Mutational analysis of a nanobody designed against a DUF3775 protein

The target was a DUF3775 domain-containing protein from Roseovarius, possibly a single domain of it, with the sequence: MLEISNAKIAQVVLMVREGRRAAPELRGLFERMTEEEVLSLVVVMWIGRGSFQTDEIPEAVEEALGRDAPLIDYLMGTPHLSDHLENGADALGVRLTEDEDDLIRGG

The starting nanobody, numbered sequentially along its chain rather than by an antibody scheme, was: QVQLVESGGGLVQAGGSLRLSCAASGFTVEDFDMYWYRQAPGKEREWVAAISWYRGIIEYADSVKGRFTISRDNAKNTVYLQMNSLKPEDTAVYYCYVEGRRSYWGQGTQVTVSA

Computed backbone of the complex, before any changes:
């Protein structure tokens, strides 16, 4: 399962959109995250990019764990990072909302 | 205050070349990811190329790889798109784009590639 809050994803999106002037703060944010949180960001980005579907999270996690290069540098150099993160978070949130609707109607 | 002005579009025969320019003001192109998009009539706007502030990393859409080259001149605060081996399907309005606190688009420049 992914180990990152929507609030942290939103914070990353805002910092990415500040460009180079926020680079020290963005790197600091990533460095304060756990390894699981940084890995989760990569997976959310890949889902938003269309590289993996929401039902392929275990496959995406395995792919991210197999990378040799530092994930923080990979994230910082990813074009469209903010859009991919937003789209990935939206895809994950929509599925959770539908599960809650089913529970409400289970009466 | 933020402004993007594209130029260099025109009519060209298939197989020809064009160089588009995006002159930026109100911000420094070196500090942001800069993008080219295009939109053909009746189609959705699609991404073409990007150049990142982070180490100058460059990416292209598969449809233009090997034919188009994005670059920037930080002294002139300008981003370029060199388009070679042009095809009729490259016909579109080409837009420069920057994502900051707000999204900023240029007005676009028309590229028409005749058969």
């Amino acid at each position: 399962m992914l180990e990152i809050s929507n609030a942290k994803i939103a914070q990353v999106v805002l910092m990415v959109r500040e460009g180079r002037r926020a680079a020290p703060e963005l790197r600091g944010l990533f460095e304060r995250m756990t390894e699981e949180e940084v890995l989760s960001l990569v997976v959310v980005m890949w889902i938003g990019r269309g590289s993996f579907q929401t039902d392929e999270i275990p496959e995406a996690v395995e792919e991210a764990l197999g990378r040799d290069a530092p994930l923080i540098d990979y994230l910082m150099g990813t074009p469209h990072l903010s859009d991919h993160l937003e789209n990935g978070a939206d895809a994950l949130g929509v599925r959770l909302t539908e599960d809650e609707d089913d529970l409400i109607r289970g009466g | 205050q933020v402004q993007l002005v594209e130029s260099g579009g025109g009519l060209v025969q298939a197989g020809g070349s064009l160089r588009l320019s995006c002159a930026a003001s109100g911000f420094t192109v070196e500090d942001f990811d800069m993008y080219w998009y295009r939109q053909a009539p009746g189609k959705e706007r699609e991404w073409v190329a990007a150049i990142s502030w982070y180490r100058g990393i460059i990416e292209y859409a598969d449809s233009v790889k090997g034919r188009f080259t994005i670059s920037r001149d930080n002294a002139k605060n300008t981003v370029y798109l060199q388009m070679n081996s042009l095809k009729p399907e490259d016909t579109a309005v080409y837009y420069c784009y920057v994502e900051g606190r707000r999204s900023y688009w240029g007005q676009g420049t028309q590229v028409t590639v005749s058969a």

None of these binders was made or tested; all structures and effects on binding are predictions.

The first candidate carried Asp33→Arg in CDR1, where the aspartate only grazed Thr78, Pro79 and His80 of the target. The mutation was predicted to make the nanobody bind worse. No reliable pose emerged, perhaps because a long, positive side chain could not be accommodated against this target loop. The starting design remained the template, the best design so far and the basis for further mutations.

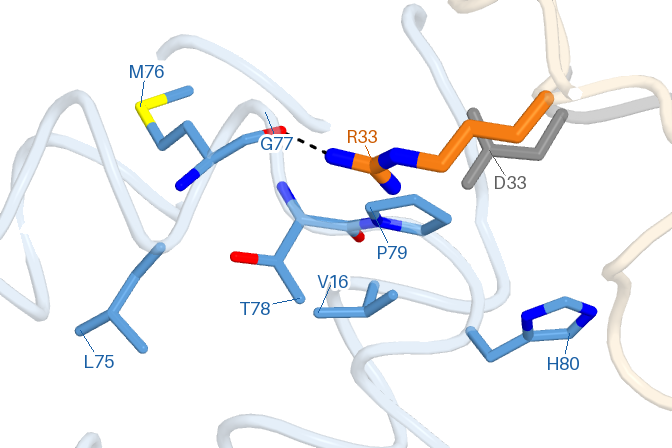
Asp33→Arg near target Thr78, Pro79 and His80, with the old side chain gray, the new one orange and target residues blue. Each close-up shows one of several predicted models, with close polar atoms joined by dashes; only those that persist from model to model count as bonds in the text.

The next candidate combined Ile57→Asn in CDR2 with Gly100→Arg in CDR3. The isoleucine rested on target Gly77, and the glycine lay at the fringe of target Arg17. Relative to the template, modelled binding was weaker, and the nanobody could not be placed with confidence. Lost nonpolar packing or repulsion from Arg17 could have been responsible, and neither mutation was kept.

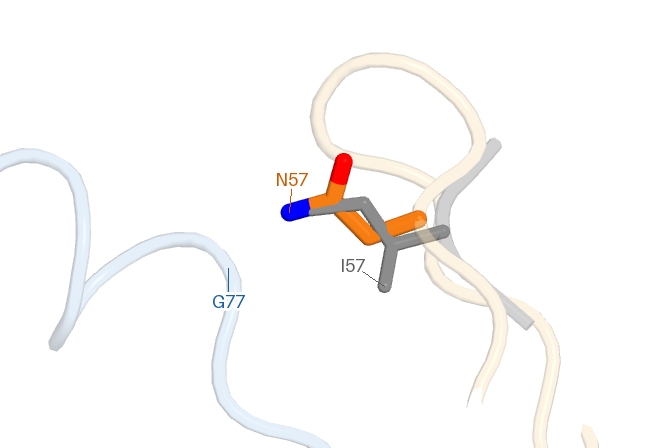
Ile57→Asn beside target Gly77.

Asp31→Glu lengthened a CDR1 residue that held target Arg20 through packing, a salt bridge and a hydrogen bond between backbones. On evaluation, it hurt predicted binding and left the pose uncertain. Since the charge was unchanged, the extra methylene presumably disturbed a close fit around Arg20. Asp31 was retained.

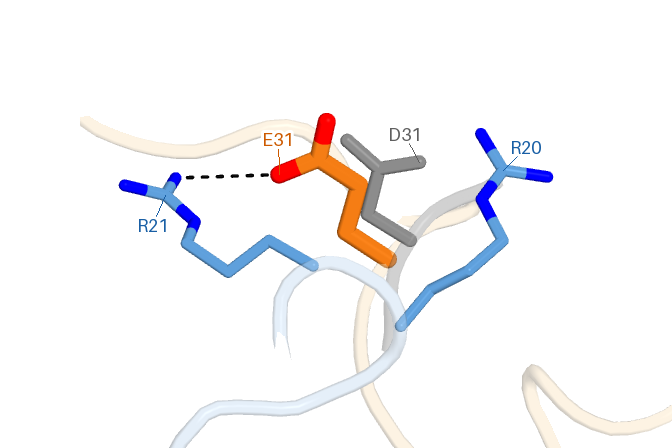
Asp31→Glu with target Arg20 and Arg21.

Trp53→Lys replaced a CDR2 ring that lay across Gly19, Arg20 and Ala23 of the target. This made the nanobody a poorer binder in the prediction, with no dependable pose. Lysine offers no flat surface and would bring positive charge toward Arg20, either of which might explain the loss. The tryptophan stayed.

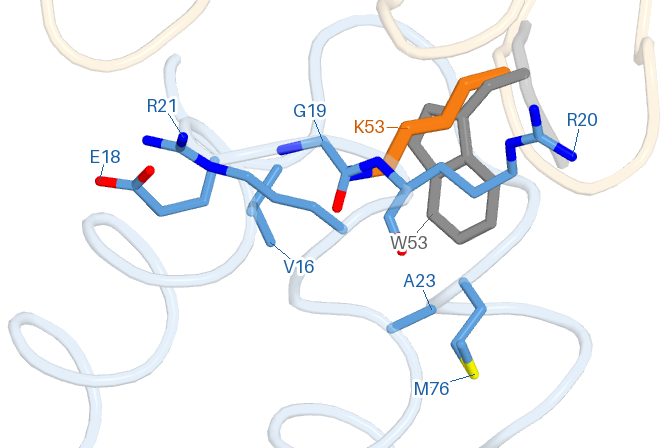
Trp53→Lys, overlaid on the template's pose, near target Gly19, Arg20 and Ala23.

Tyr54→Met altered the neighboring CDR2 residue, which hydrogen-bonded to target Arg27 and Asp73 while packing against Met76 and Gly77. The variant was expected to bind more weakly than the template and was set aside. Its placement was unresolved, but methionine lacks both the ring and the hydroxyl, so it probably could not reproduce this mixture of polar and nonpolar contacts.

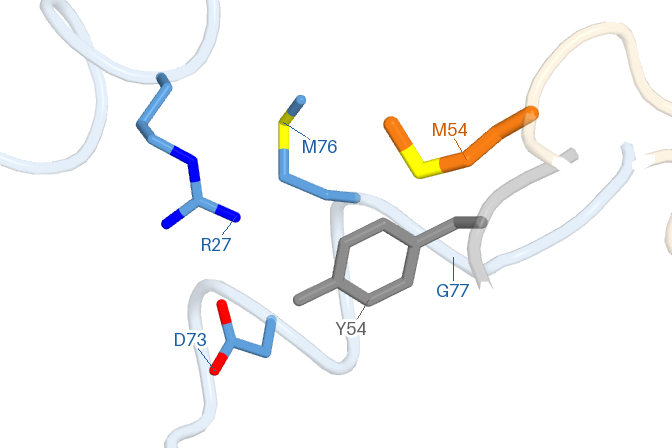
Tyr54→Met among target Arg27, Asp73, Met76 and Gly77.

Glu30→Asp shortened a CDR1 side chain that made only glancing contact with target Arg20. The mutation helped computed binding, and this candidate became the template. Asp30 formed a salt bridge and a backbone hydrogen bond with Arg20. The nanobody's Trp53 also gained a backbone hydrogen bond to Arg20, and its Tyr54 packed on target Asp73, so the benefit may have come from a wider settling of the loops.

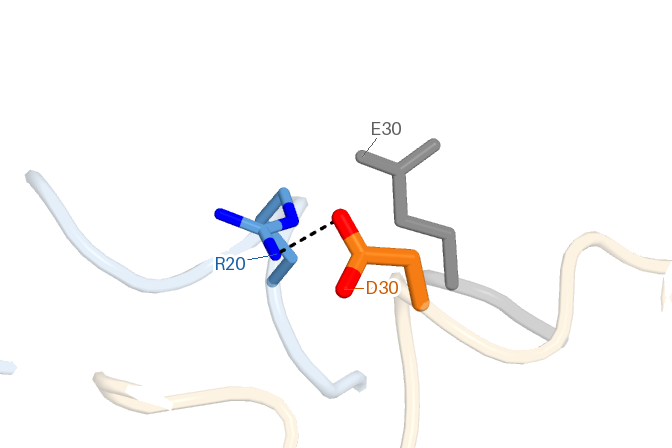
Glu30→Asp beside target Arg20.

Glu99→Asp applied the same shortening in CDR3, where the glutamate formed a salt bridge with target Arg17 but sat near the like charge of target Asp83. It was predicted to make the nanobody bind far worse, and was rejected. No trustworthy pose was obtained. A shorter acid may have struggled to reach Arg17 while still being repelled by Asp83.

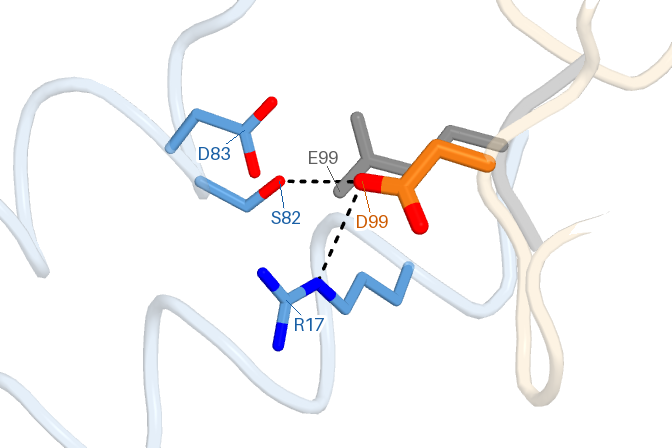
Glu99→Asp with target Arg17, Ser82 and Asp83.

Gly100→Met added a side chain where the nanobody scarcely met target Arg17. Variant and template were modelled as binding about equally, so the template stood. Methionine was just as marginal a contact, suggesting that its bulk lay mostly outside the interface.

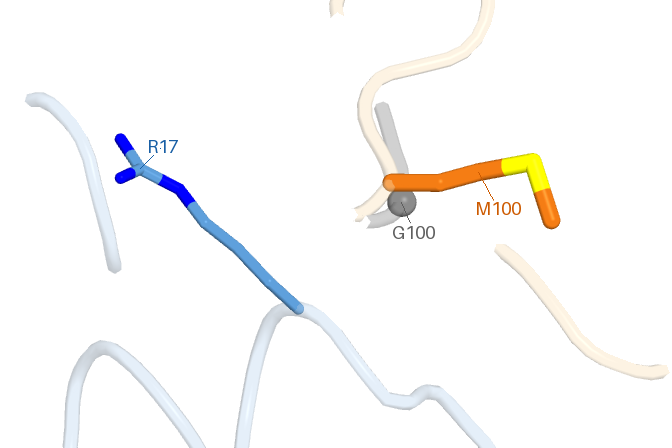
Gly100→Met near target Arg17.

Glu99→Arg reversed the charge of the residue that paired with target Arg17 and lay close to target Asp83. This helped predicted binding greatly, and the candidate became the template. Arg99 formed a salt bridge with Asp83 and packed against Arg17, despite their shared charge. Arginines can stack on one another, and satisfying Asp83 apparently mattered more than pairing with Arg17.

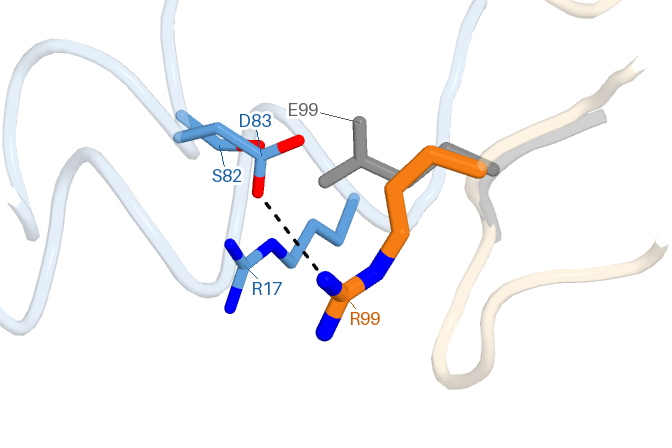
Glu99→Arg with target Arg17, Ser82 and Asp83.

Ser52→Leu enlarged a CDR2 residue that just brushed target Met76. The mutation made the nanobody bind better in the model and was carried forward. Leu52 packed against target Gly77 and Pro79, and the nanobody's Tyr35 also came to rest on Pro79. The branched hydrocarbon probably covered a nonpolar patch that serine had been too small to reach.

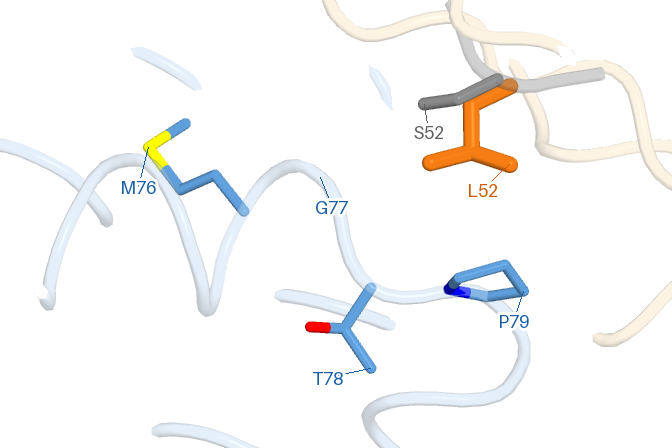
Ser52→Leu beside target Met76, Gly77, Thr78 and Pro79.

Ala50→Leu in CDR2 was paired with Arg101→Glu in CDR3. The alanine packed on target Pro79, and the arginine formed a salt bridge with target Glu18. Against the template, predicted binding was far weaker, and both mutations were discarded. Glu101 lost the bridge and merely skirted target Arg17. Leu50 still met Pro79, but the nanobody's Tyr35 and Leu52 no longer did, and Tyr35 lost its hydrogen bond to the backbone of target His80. Crowding and charge reversal were both plausible causes.

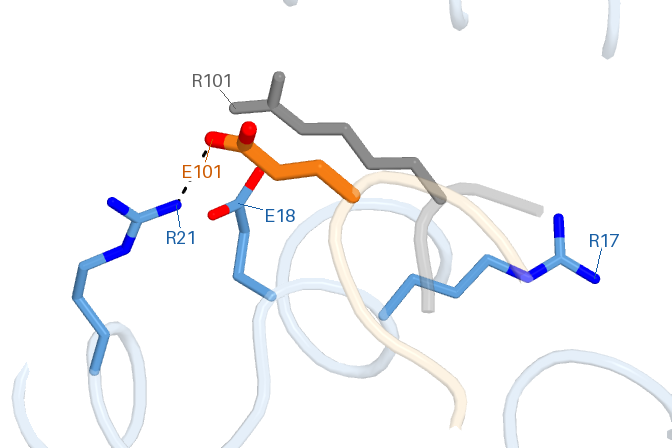
Arg101→Glu near target Arg17, Glu18 and Arg21.

Asp30→Glu restored the original residue at a position that now had a salt bridge and a backbone hydrogen bond to target Arg20. It neither helped nor hurt computed binding appreciably, and Asp30 stayed. Glutamate kept the bridge and exchanged the hydrogen bond for packing, while the nanobody's Trp53 gained contact with target Met76. The earlier advantage of aspartate thus seemed to depend on the surrounding design.

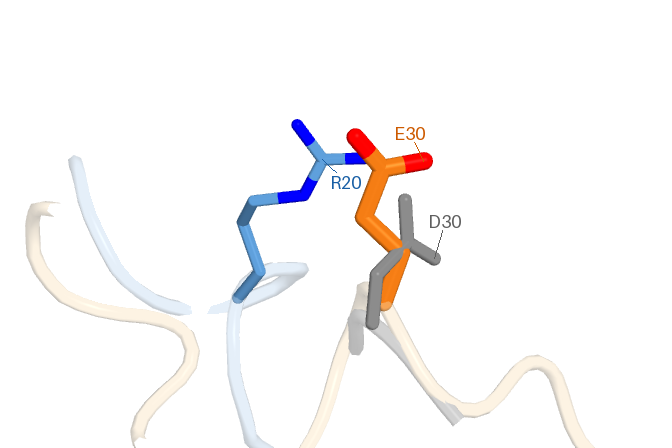
Asp30→Glu beside target Arg20.

Gly100→Ser placed a small polar group where glycine hardly reached target Arg17. The nanobody was predicted to bind no differently, and the mutation was not adopted. Serine remained as peripheral as methionine had been.

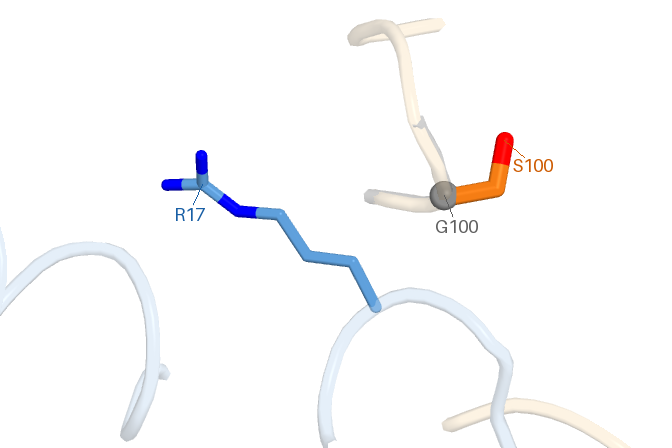
Gly100→Ser near target Arg17.

Tyr97→Trp was combined with Gly100→Met, both in CDR3. The tyrosine had only slight contact with target Asp83, as did the glycine with target Arg17. This variant was expected to bind more tightly than the template and replaced it. Trp97 packed on target His80, whereas Met100 remained marginal. Elsewhere, the nanobody's Tyr35 and Ala50 lost their packing on target Pro79, and its framework Arg72 approached the like charge of target Arg20. The larger ring was a plausible source of the gain, given that Met100 alone had been neutral earlier, but Trp97 was never tried separately.

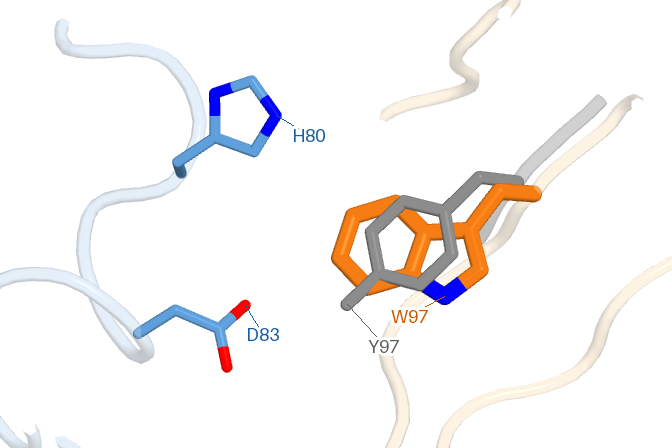
Tyr97→Trp with target His80 and Asp83.

Asp31→Asn was evaluated with Ile57→Arg. The aspartate had its salt bridge, packing and backbone hydrogen bond with target Arg20, and the isoleucine lay on target Gly77. Together the mutations had little effect on predicted binding, so the template was unchanged. Asn31 kept everything but the bridge, Arg57 still packed on Gly77, and the nanobody's Arg72 was no longer close to Arg20. Size may matter more than charge at position 31, although compensation between the mutations could not be excluded.

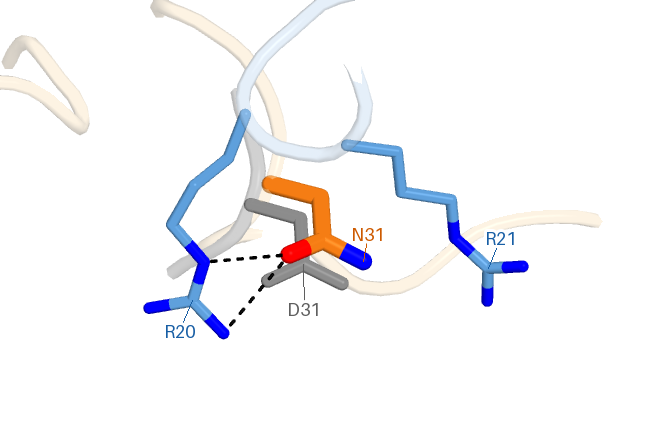
Asp31→Asn with target Arg20 and Arg21.

Phe32→Tyr in CDR1 accompanied Arg99→Asn. The phenylalanine packed on target Glu18 and Gly19, while the arginine lay against target Arg17 and formed a salt bridge with Asp83. The pair made modelled binding worse and was dropped. Tyr32 preserved its packing, and Asn99 still touched Arg17 but offered Asp83 only a hydrogen bond. Losing the ion pair was a reasonable explanation, though the added hydroxyl may also have contributed.

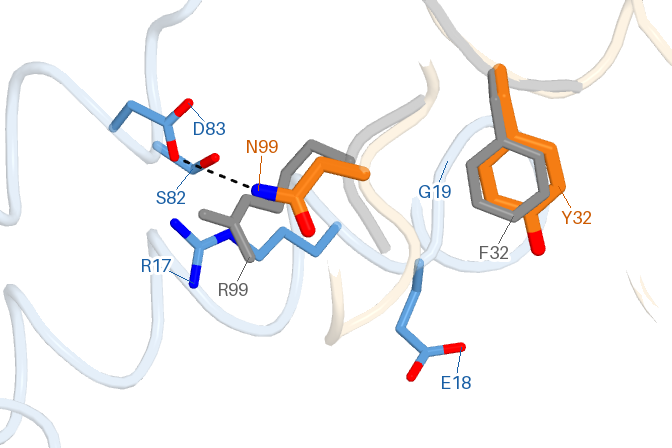
Arg99→Asn and Phe32→Tyr near target Arg17, Glu18, Gly19 and Asp83.

Trp53→Tyr put a smaller ring in place of the one covering target Gly19, Arg20 and Ala23. Predicted binding was about the same for variant and template, and tryptophan was kept. Tyrosine covered the same residues. Taken with the lysine result, this suggested that the site called for an aromatic face rather than tryptophan specifically.

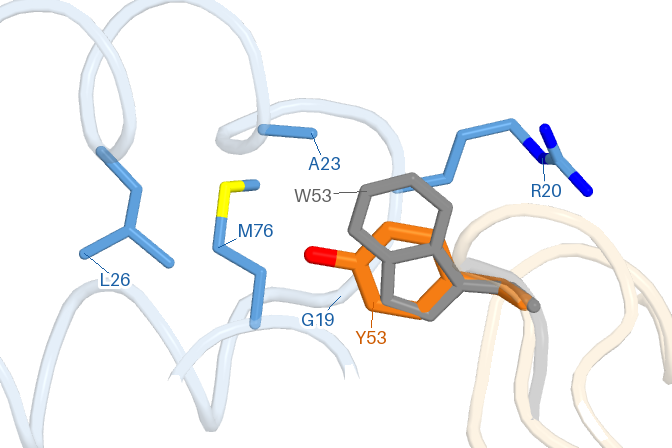
Trp53→Tyr with target Gly19, Arg20 and Ala23.

Tyr35→His in CDR1 was evaluated with Arg99→Tyr. The original tyrosine packed on target His80 and hydrogen-bonded to its backbone, and the arginine engaged target Arg17 and Asp83. The combination hurt computed binding severely and was rejected. His35 still packed on His80 and made a hydrogen bond to it, though the original backbone bond was gone. Tyr99 touched Arg17 but left Asp83 without its salt bridge. Either loss could have driven the decline.

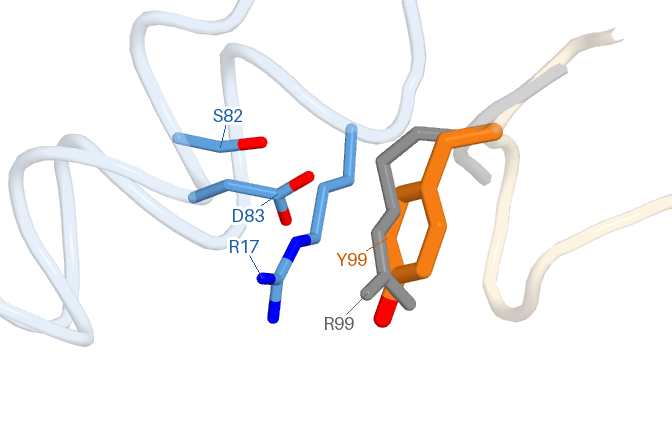
Arg99→Tyr with target Arg17, Ser82 and Asp83.

The best design overall carried Glu30→Asp, Ser52→Leu, Tyr97→Trp, Glu99→Arg and Gly100→Met. It had a confidently modelled interface and was predicted to bind far better than the starting nanobody. Its sequence was: QVQLVESGGGLVQAGGSLRLSCAASGFTVDDFDMYWYRQAPGKEREWVAAILWYRGIIEYADSVKGRFTISRDNAKNTVYLQMNSLKPEDTAVYYCWVRMRRSYWGQGTQVTVSA

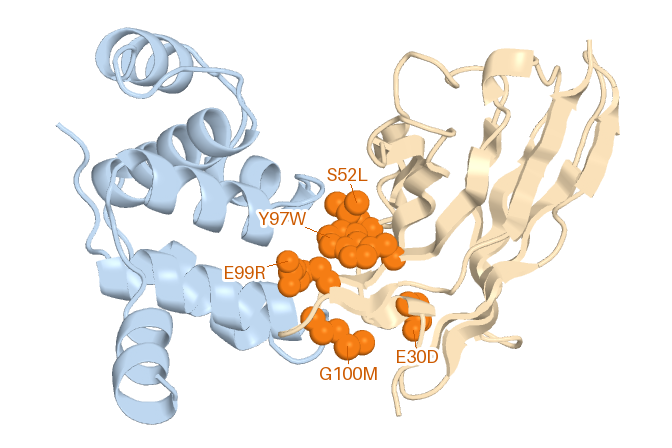
The final complex, with the target pale blue, the nanobody pale orange and side chains that differ from the start as orange spheres.

The predictions favored a binder that answered the target's charges at particular points. Arginine at nanobody position 99, paired with target Asp83, gave the largest gain. Around target Arg20, they favored an acid at position 30, a short aspartate or possibly asparagine at 31, and an aromatic ring at 53, with Phe32 covering the adjacent target Glu18 and Gly19. Tyr54 supplied both packing and hydrogen bonds near target Arg27 and Asp73, the latter also pairing with the nanobody's Arg55.

Along the target's Gly77 to His80 stretch, the models favored nonpolar and aromatic cover: the nanobody's Leu52 on Gly77 and Pro79, and its Tyr35, Trp97 and framework Tyr37 and Trp47 around His80. Position 100 tolerated glycine, serine or methionine. The predictions argued against acids at 99, arginine at 33, glutamate at 31, lysine at 53 and methionine at 54. Bulk at 50, an acid at 101 and an uncharged residue at 99 were also suspect, though each was seen only alongside another mutation.